# Reading Nanobody Mutations Against a PTS System IIB Component

The target is a bacterial PTS system IIB component of the L-Asc family.

Target sequence: MAKENMSFIVCCANGAGSSLMMKMTMQKMLDTVGIKPGKVHHCALSEGKTAASQYDVVFCAQNFANMFKDAEKKGTVVIGLRNIMSAREMEDKMKEKGLL

Starting nanobody, numbered sequentially along the chain: DVQLVESGGGLVQPGGSLRLSCAASGFSSDLKAMGWFRQAPGKEREFIGAIRLAIGVAYYAVSEKGRFTISRDNSKNTLYLQMNSLRPEDTAVYYCAARDRYVMMDEVEEANYWGQGTLVTVSS

The predicted pose of the binder on its target:
Amino acid sequence: MAKENMSFIVCCANGAGSSLMMKMTMQKMLDTVGIKPGKVHHCALSEGKTAASQYDVVFCAQNFANMFKDAEKKGTVVIGLRNIMSAREMEDKMKEKGLL
Amino acid sequence: DVQLVESGGGLVQPGGSLRLSCAASGFSSDLKAMGWFRQAPGKEREFIGAIRLAIGVAYYAVSEKGRFTISRDNSKNTLYLQMNSLRPEDTAVYYCAARDRYVMMDEVEEANYWGQGTLVTVSS
């Protein structure tokens, strides 16, 4: 059973524009480290709270990470970011979680 | 098509431990989860826990209070269920299951593939 492509969701409090920019930053990081993702989605925090368990990894601002405790119990890896536009921070935290 | 074969069931005394294995073979283009269910005599099949194959993270039924642990050996395509502190009410047929397309598999209807089951009897 080979490792399948990881699925990602990015969630932002400010709605579609900011979450789209976070998703694009994450996709650049994934290209740089050589990860081909499966499903990738961006949304507001309210949608993300209910949808995150359907994805392997959620990115959000660090101060909102506790909103995803239910998804975390279902196996979703929750990554809170201090700088939501930092590809370097995204990569570093992926390494901390053992995903790289 | 995916084939799942459980092994490791048997008779064990209360308080004992047992490790079940599930060997996976065959092909699926989109397998996302593997896990364990069980069915006690006269009861419906119930979820124990599963693992997200892409990231290797396990999740468990709320009713399982840390006595059971799911792990895997990727080099052998084998899923394990470690059961500790076994009690007579753990007596059941234990089933390996797998799901295409979706990472969540915590209900019987969500599984696409099933093993034949392995009987665990906990009795003195």

All structures and changes in binding described here are computed predictions, not measurements.

## L53I

Binder L53, in CDR2, has no lasting contact with the target, so what does isoleucine do in its place? Predicted binding is essentially unchanged. I53 finds no steady partner either, which probably explains the result. The starting nanobody remains the parent sequence, the best so far and the basis for each variant.

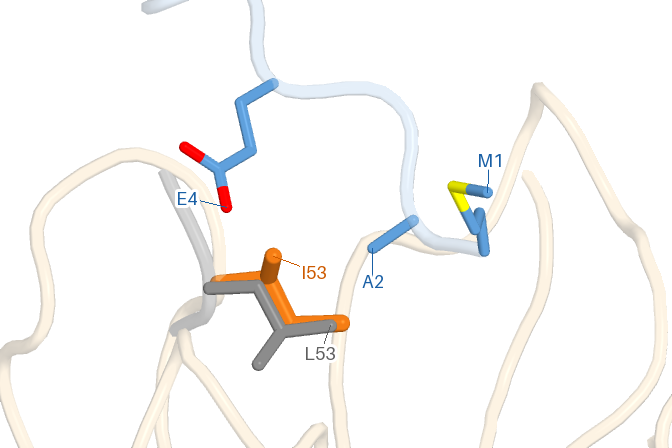
L53I near target M1, A2 and E4, with the old side chain gray, the new one orange and target residues blue. Only one of the repeated predictions is pictured each time, with dashes for its possible hydrogen bonds; the description keeps to bonds found in a majority of the models.

## V57L

Binder V57, in CDR2, rests against target G75. What happens with the longer leucine? The modelled interaction gets much weaker, and no reliable binding position emerges. The space beside the glycine may be too tight for extra length.

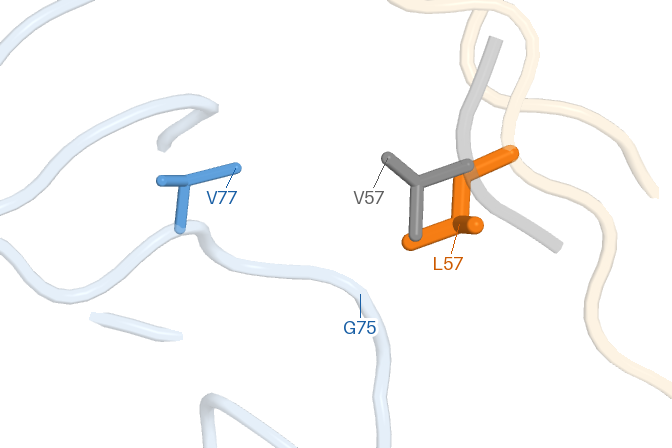
V57L beside target G75 and V77.

## I55R

In CDR2, binder I55 nestles against target M6, D56 and L99. How does arginine fare here? Predicted binding is greatly reduced, leaving no trustworthy pose. Although target D56 offers an opposite charge, the methionine and leucine probably favor a nonpolar neighbor.

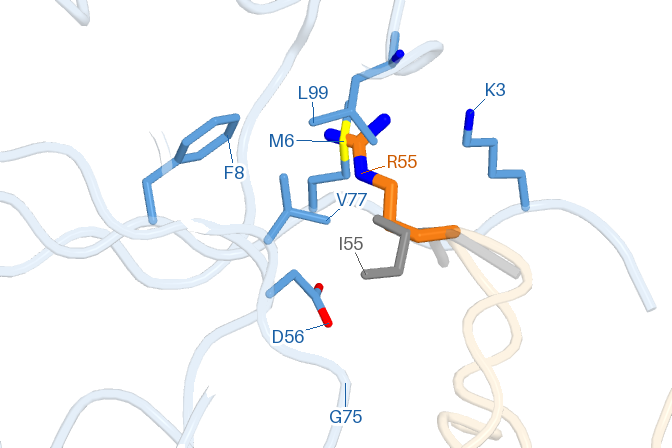
I55R laid onto the parent's pose, near target M6, D56 and L99.

## V103G

Binder V103, in CDR3, leans on target Q54. What follows when glycine removes its side chain? Predicted binding is greatly improved, and this variant becomes the parent sequence.

The backbone of G103 now hydrogen-bonds to the backbone of target Q54. Binder Y59 also gains contact with target G75, and binder Y102 with target S7 and G38. Small, flexible glycine probably lets the loop settle closer.

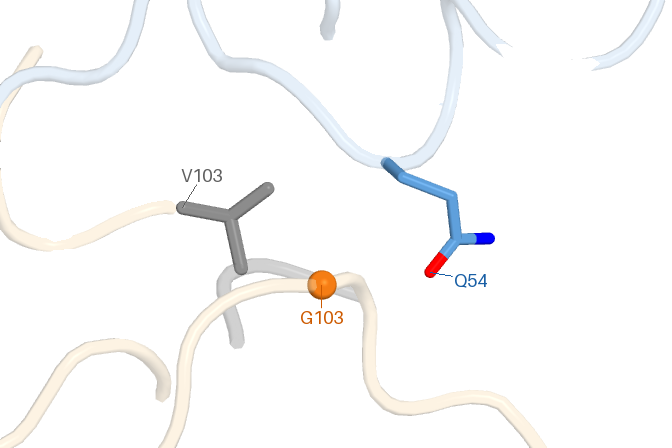
V103G beside target Q54, with the old binder laid onto the new pose.

## K32W, Y102S and M104N

Binder K32, in CDR1, grazes target N5. In CDR3, Y102 lies against target S7, G38 and K39, and M104 against target K74. What do tryptophan, serine and asparagine bring, respectively? The modelled interaction gets weaker.

W32 only brushes target S7, Q54 and D56. S102 hydrogen-bonds to target K39, and N104 to target S53 and Q54, but binder G103 loses its backbone bond. The new polar contacts may not repay that loss and the missing ring, though no single mutation can be blamed.

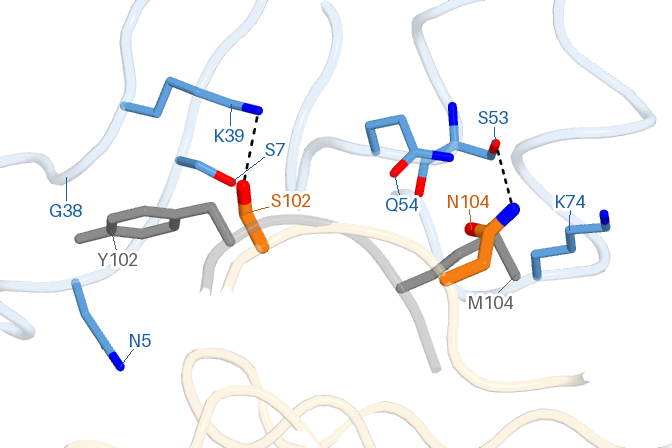
Y102S and M104N with target S7, K39, S53, Q54 and K74.

## Y102F

Suppose binder Y102 keeps its ring, beside target S7, G38 and K39, and sheds only its hydroxyl? Predicted binding is sharply reduced, and the binder cannot be placed with confidence. The hydroxyl may supply a polar interaction that holds the ring against this surface.

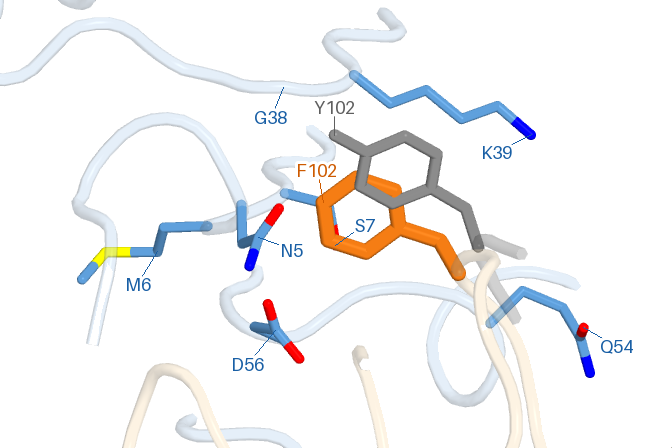
Y102F laid onto the parent's pose, near target S7, G38 and K39.

## L53V, I55Y and Y59Q

In CDR2, L53 has no steady partner, I55 meets target M6, D56 and L99, and Y59 lies along target K74 and G75. How do valine, tyrosine and glutamine compare? The modelled interaction is far weaker, with no dependable pose. Crowding at position 55 or loss of the ring at 59 could be responsible.

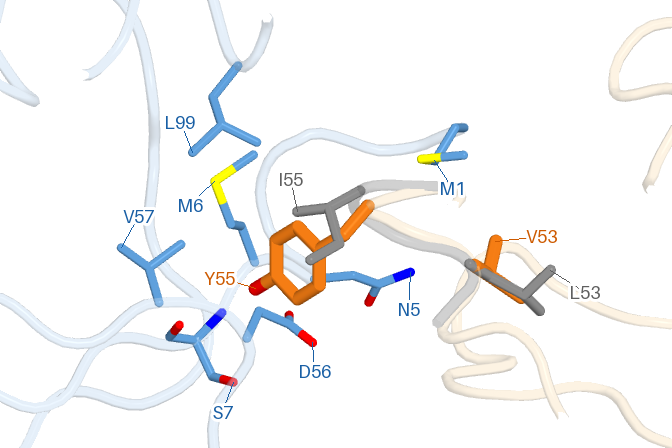
I55Y and L53V laid onto the parent's pose, near target M6, D56 and L99.

## Y59E

Binder Y59 contacts target K74 and G75. What comes of putting a negative glutamate beside that lysine? Predicted binding is greatly reduced. E59 touches target K73, K74 and G75 but forms no salt bridge, and binder G103 loses its bond to target Q54. The broad ring seems to seat the binder in a way that opposite charge cannot.

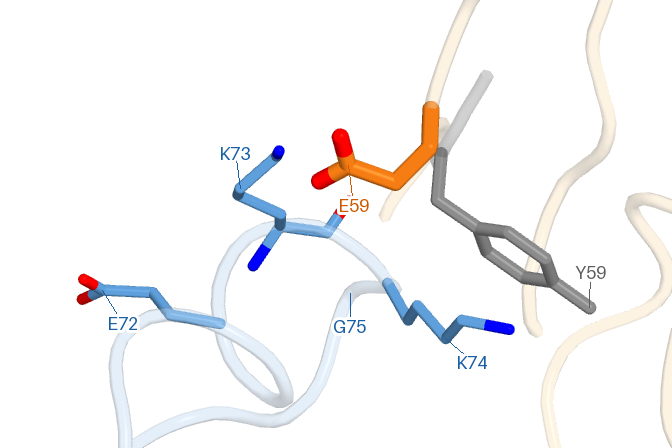
Y59E beside target E72, K73, K74 and G75.

## D30S, K32R and M104R

In CDR1, D30 skims target A2 and N5, and K32 also skims N5. Binder M104 rests on target K74. What if they become serine, arginine and arginine? The modelled interaction gets stronger, and all three mutations enter the parent sequence.

S30 has no steady contact, while R32 hydrogen-bonds to the backbone of target N5. R104 hydrogen-bonds to target S53 and lies against target K74, despite their like charges. The added bonds may outweigh that repulsion, but the contributions cannot be separated.

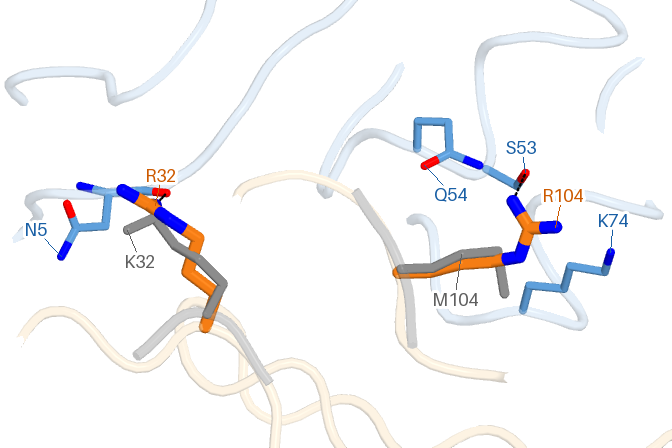
M104R and K32R with target N5, S53, Q54 and K74.

## A54S, I55Q and Y102F

Binder A54, in CDR2, touches target M6, while I55 touches target M6, D56 and L99. What if both turn polar as binder Y102, beside target S7, G38 and K39, becomes phenylalanine? Predicted binding is much reduced, and no convincing pose appears. Y102F was already costly alone, and polar groups beside the target methionine may add to the cost.

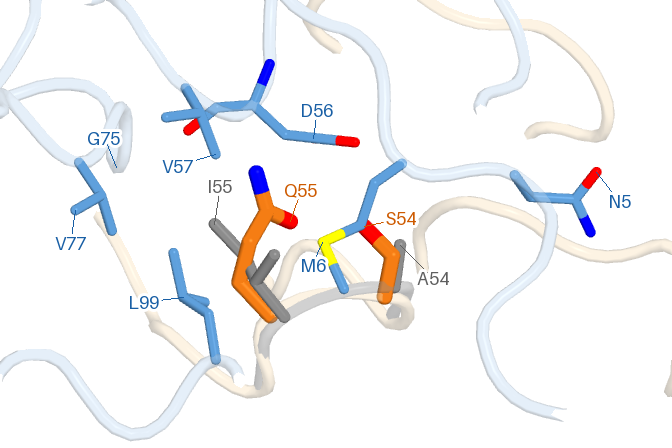
I55Q and A54S laid onto the parent's pose, near target M6, D56 and L99.

## I55G

How does glycine serve in place of binder I55, which sits against target M6, D56 and L99? The modelled interaction weakens greatly, and the binder's placement becomes uncertain. Removing the side chain probably leaves a hydrophobic patch uncovered and may loosen CDR2.

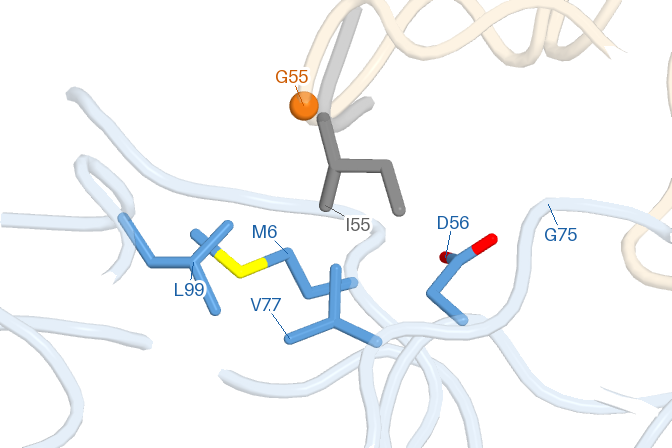
I55G laid onto the parent's pose, near target M6, D56 and L99.

## S30K, I55M and V57T

Binder S30 has no regular partner, I55 meets target M6, D56 and L99, and binder V57 meets target G75. What do lysine, methionine and threonine do here? Predicted binding drops steeply, with no reliable pose. Methionine keeps hydrophobicity but changes shape, whereas threonine keeps shape but adds polarity. Either could disturb a close fit.

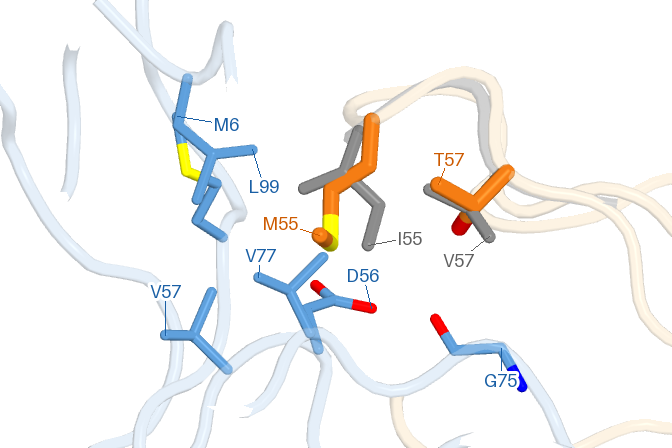
I55M and V57T laid onto the parent's pose, near target M6, G75 and L99.

## R52Y

Binder R52, in CDR2, forms a salt bridge with target D56. It also hydrogen-bonds to target T76 and to the target backbone at S53, Y55, K74 and G75. What is the effect of tyrosine? The modelled interaction gets far weaker, and no credible pose remains. Tyrosine lacks arginine's charge and fan of hydrogen-bond donors, so it probably cannot sustain this network.

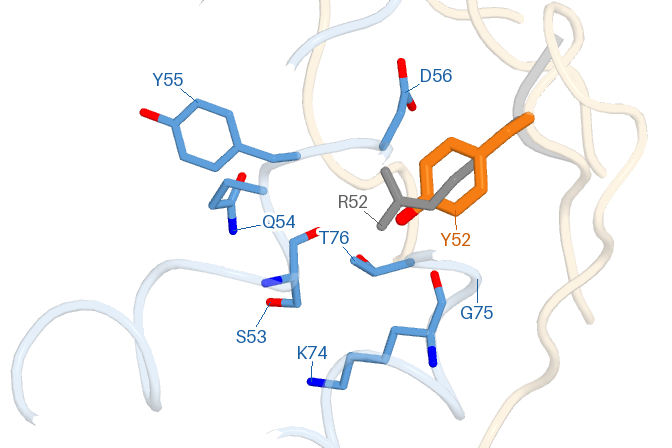
R52Y laid onto the parent's pose, near target S53, Y55, D56 and T76.

## R101Y, D106S and E110D

In CDR3, D106 forms a salt bridge with target K74, while R101 and E110 make no lasting target contact. How does a variant with Y101, S106 and D110 fare? Predicted binding is greatly reduced, and the pose is unresolved. Losing the salt bridge is a plausible cause, although the other mutations could reshape the loop.

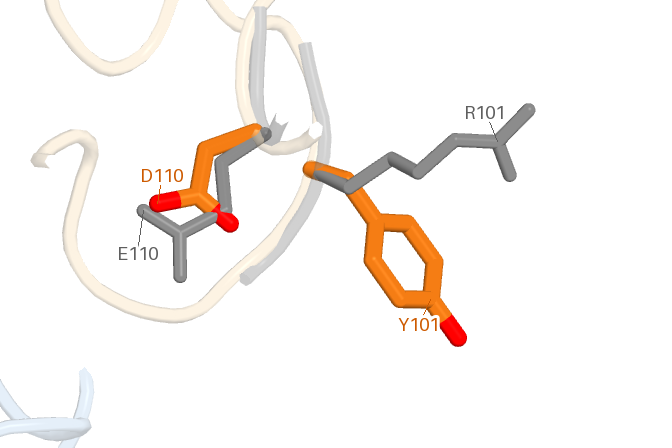
R101Y and E110D laid onto the parent's pose, with no target residue close enough to draw.

## R52F, V57L and Y59T

Binder R52 bonds to target D56 and the surrounding backbone, binder V57 touches target G75, and Y59 touches target K74 and G75. What results from phenylalanine, leucine and threonine? The modelled interaction is much weaker, without a dependable pose. V57L alone was damaging, and removing the arginine and tyrosine probably compounds it.

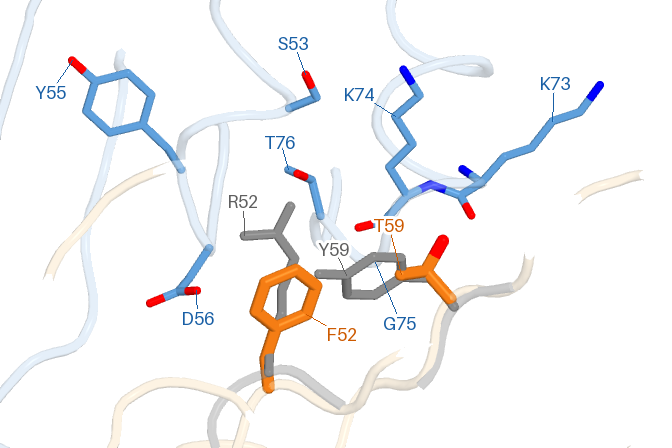
R52F and Y59T laid onto the parent's pose, near target D56, K74 and G75.

## S30N, A54R and Y102S

Binder S30 lacks a steady contact, A54 touches target M6, and Y102 covers target S7, G38 and K39. Where do asparagine, arginine and serine lead? Predicted binding is sharply reduced, and the binder has no convincing placement. A long, charged side chain may suit the methionine poorly, and the missing ring may matter too.

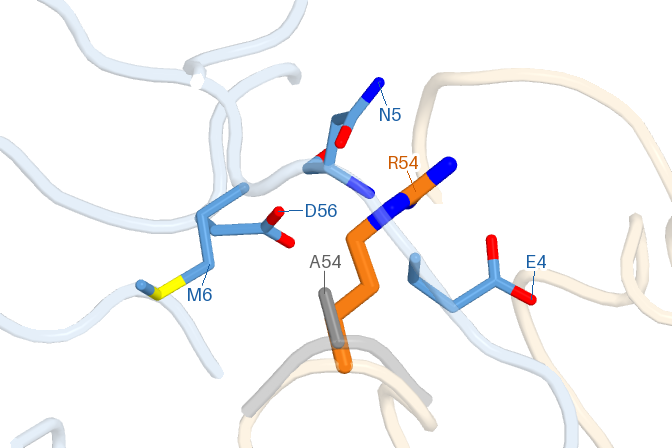
A54R near target E4, N5, M6 and D56.

## R52F

What does phenylalanine alone do in place of binder R52, the partner of target D56, T76 and the nearby backbone? The modelled interaction weakens greatly, leaving the pose in doubt. As with tyrosine, the likely reason is that a ring cannot reproduce arginine's polar network.

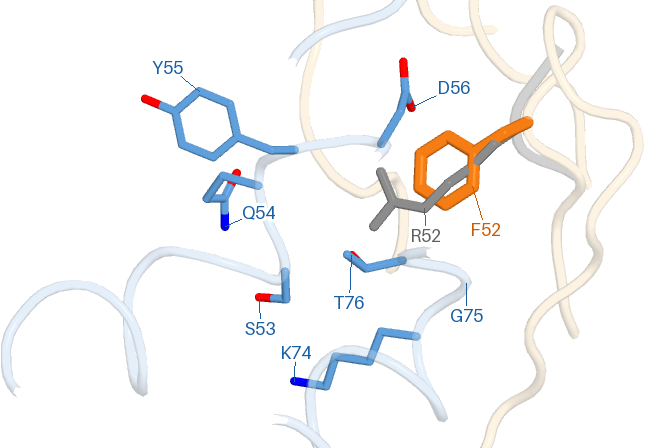
R52F laid onto the parent's pose, near target S53, Y55, D56 and T76.

## S30Y, Y59D and Y102F

Binder S30 has no steady partner, Y59 rests on target K74 and G75, and Y102 on target S7, G38 and K39. How do tyrosine, aspartate and phenylalanine perform together? Predicted binding is much reduced, with no trustworthy pose. This fits the separate results for Y59E and Y102F, and leaves the effect of S30Y unknown.

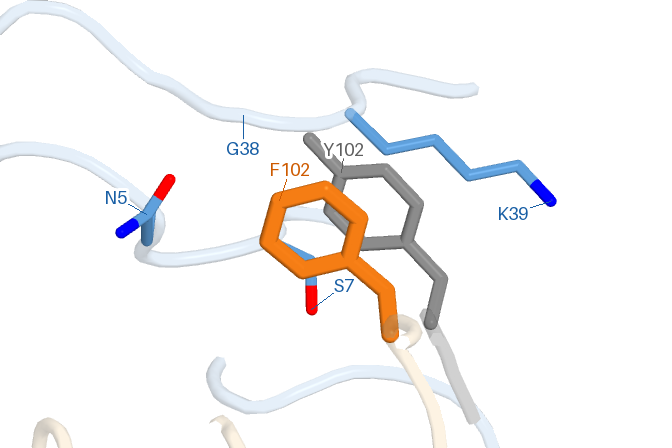
Y102F laid onto the parent's pose, near target N5, S7, G38 and K39.

## S30T, A54I and R104I

Binder S30 makes no lasting contact, A54 touches target M6, and R104 bonds to target S53 while lying against K74. What happens with threonine at 30 and isoleucine at the other two? Predicted binding is improved, and the mutations are kept.

T30 has no steady partner, I54 contacts target M6, and I104 rests on target K74 without the bond to S53. Fuller hydrophobic contact and relief of charge repulsion are plausible reasons, though neither is tested alone.

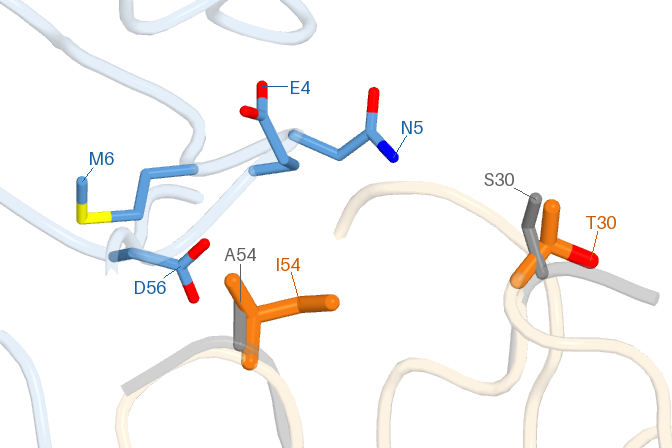
A54I and S30T near target E4, N5, M6 and D56.

## What the target wants from a binder

The best design overall carries D30T, K32R, A54I, V103G and M104I. Its predicted binding is greatly improved over the start, and its interface is modelled with confidence.

Final sequence: DVQLVESGGGLVQPGGSLRLSCAASGFSSTLRAMGWFRQAPGKEREFIGAIRLIIGVAYYAVSEKGRFTISRDNSKNTLYLQMNSLRPEDTAVYYCAARDRYGIMDEVEEANYWGQGTLVTVSS

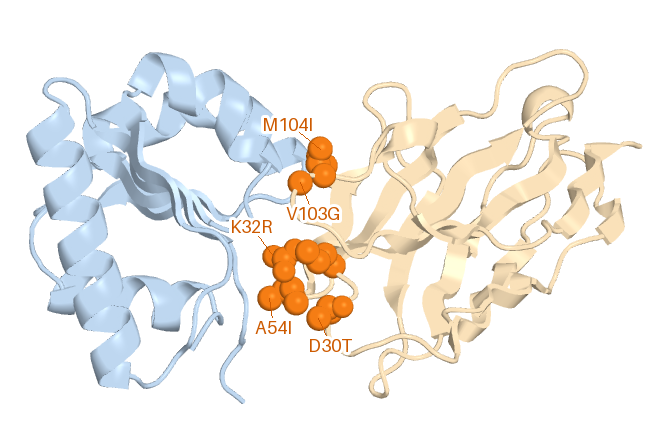
The final complex, with the target pale blue, the binder pale orange and side chains that differ from the start as orange spheres.

In CDR2, the predictions favor arginine at 52 to engage target D56 and the surrounding backbone, and isoleucine at 55 against target M6 and L99. A compact valine at 57 and a tyrosine at 59 suit the surface around target G75. Position 54 accommodates alanine or isoleucine beside target M6.

In CDR3, they favor glycine at 103 for a close backbone approach, and tyrosine at 102, which in the final model hydrogen-bonds to the backbone of target K39. Target K74 is met by nonpolar I104 and acidic D106. In CDR1, R32 ends up bonding to target N5 and forming a salt bridge with target D56. Support for binder positions 32, 54, 104 and 106 is less direct, since they change only in combination.

The predictions argue against aromatic replacements at binder position 52, arginine or glycine at 55, extra length at 57, an acid at 59 and phenylalanine at 102. Binder positions 30 and 53 make little contact and appear more forgiving.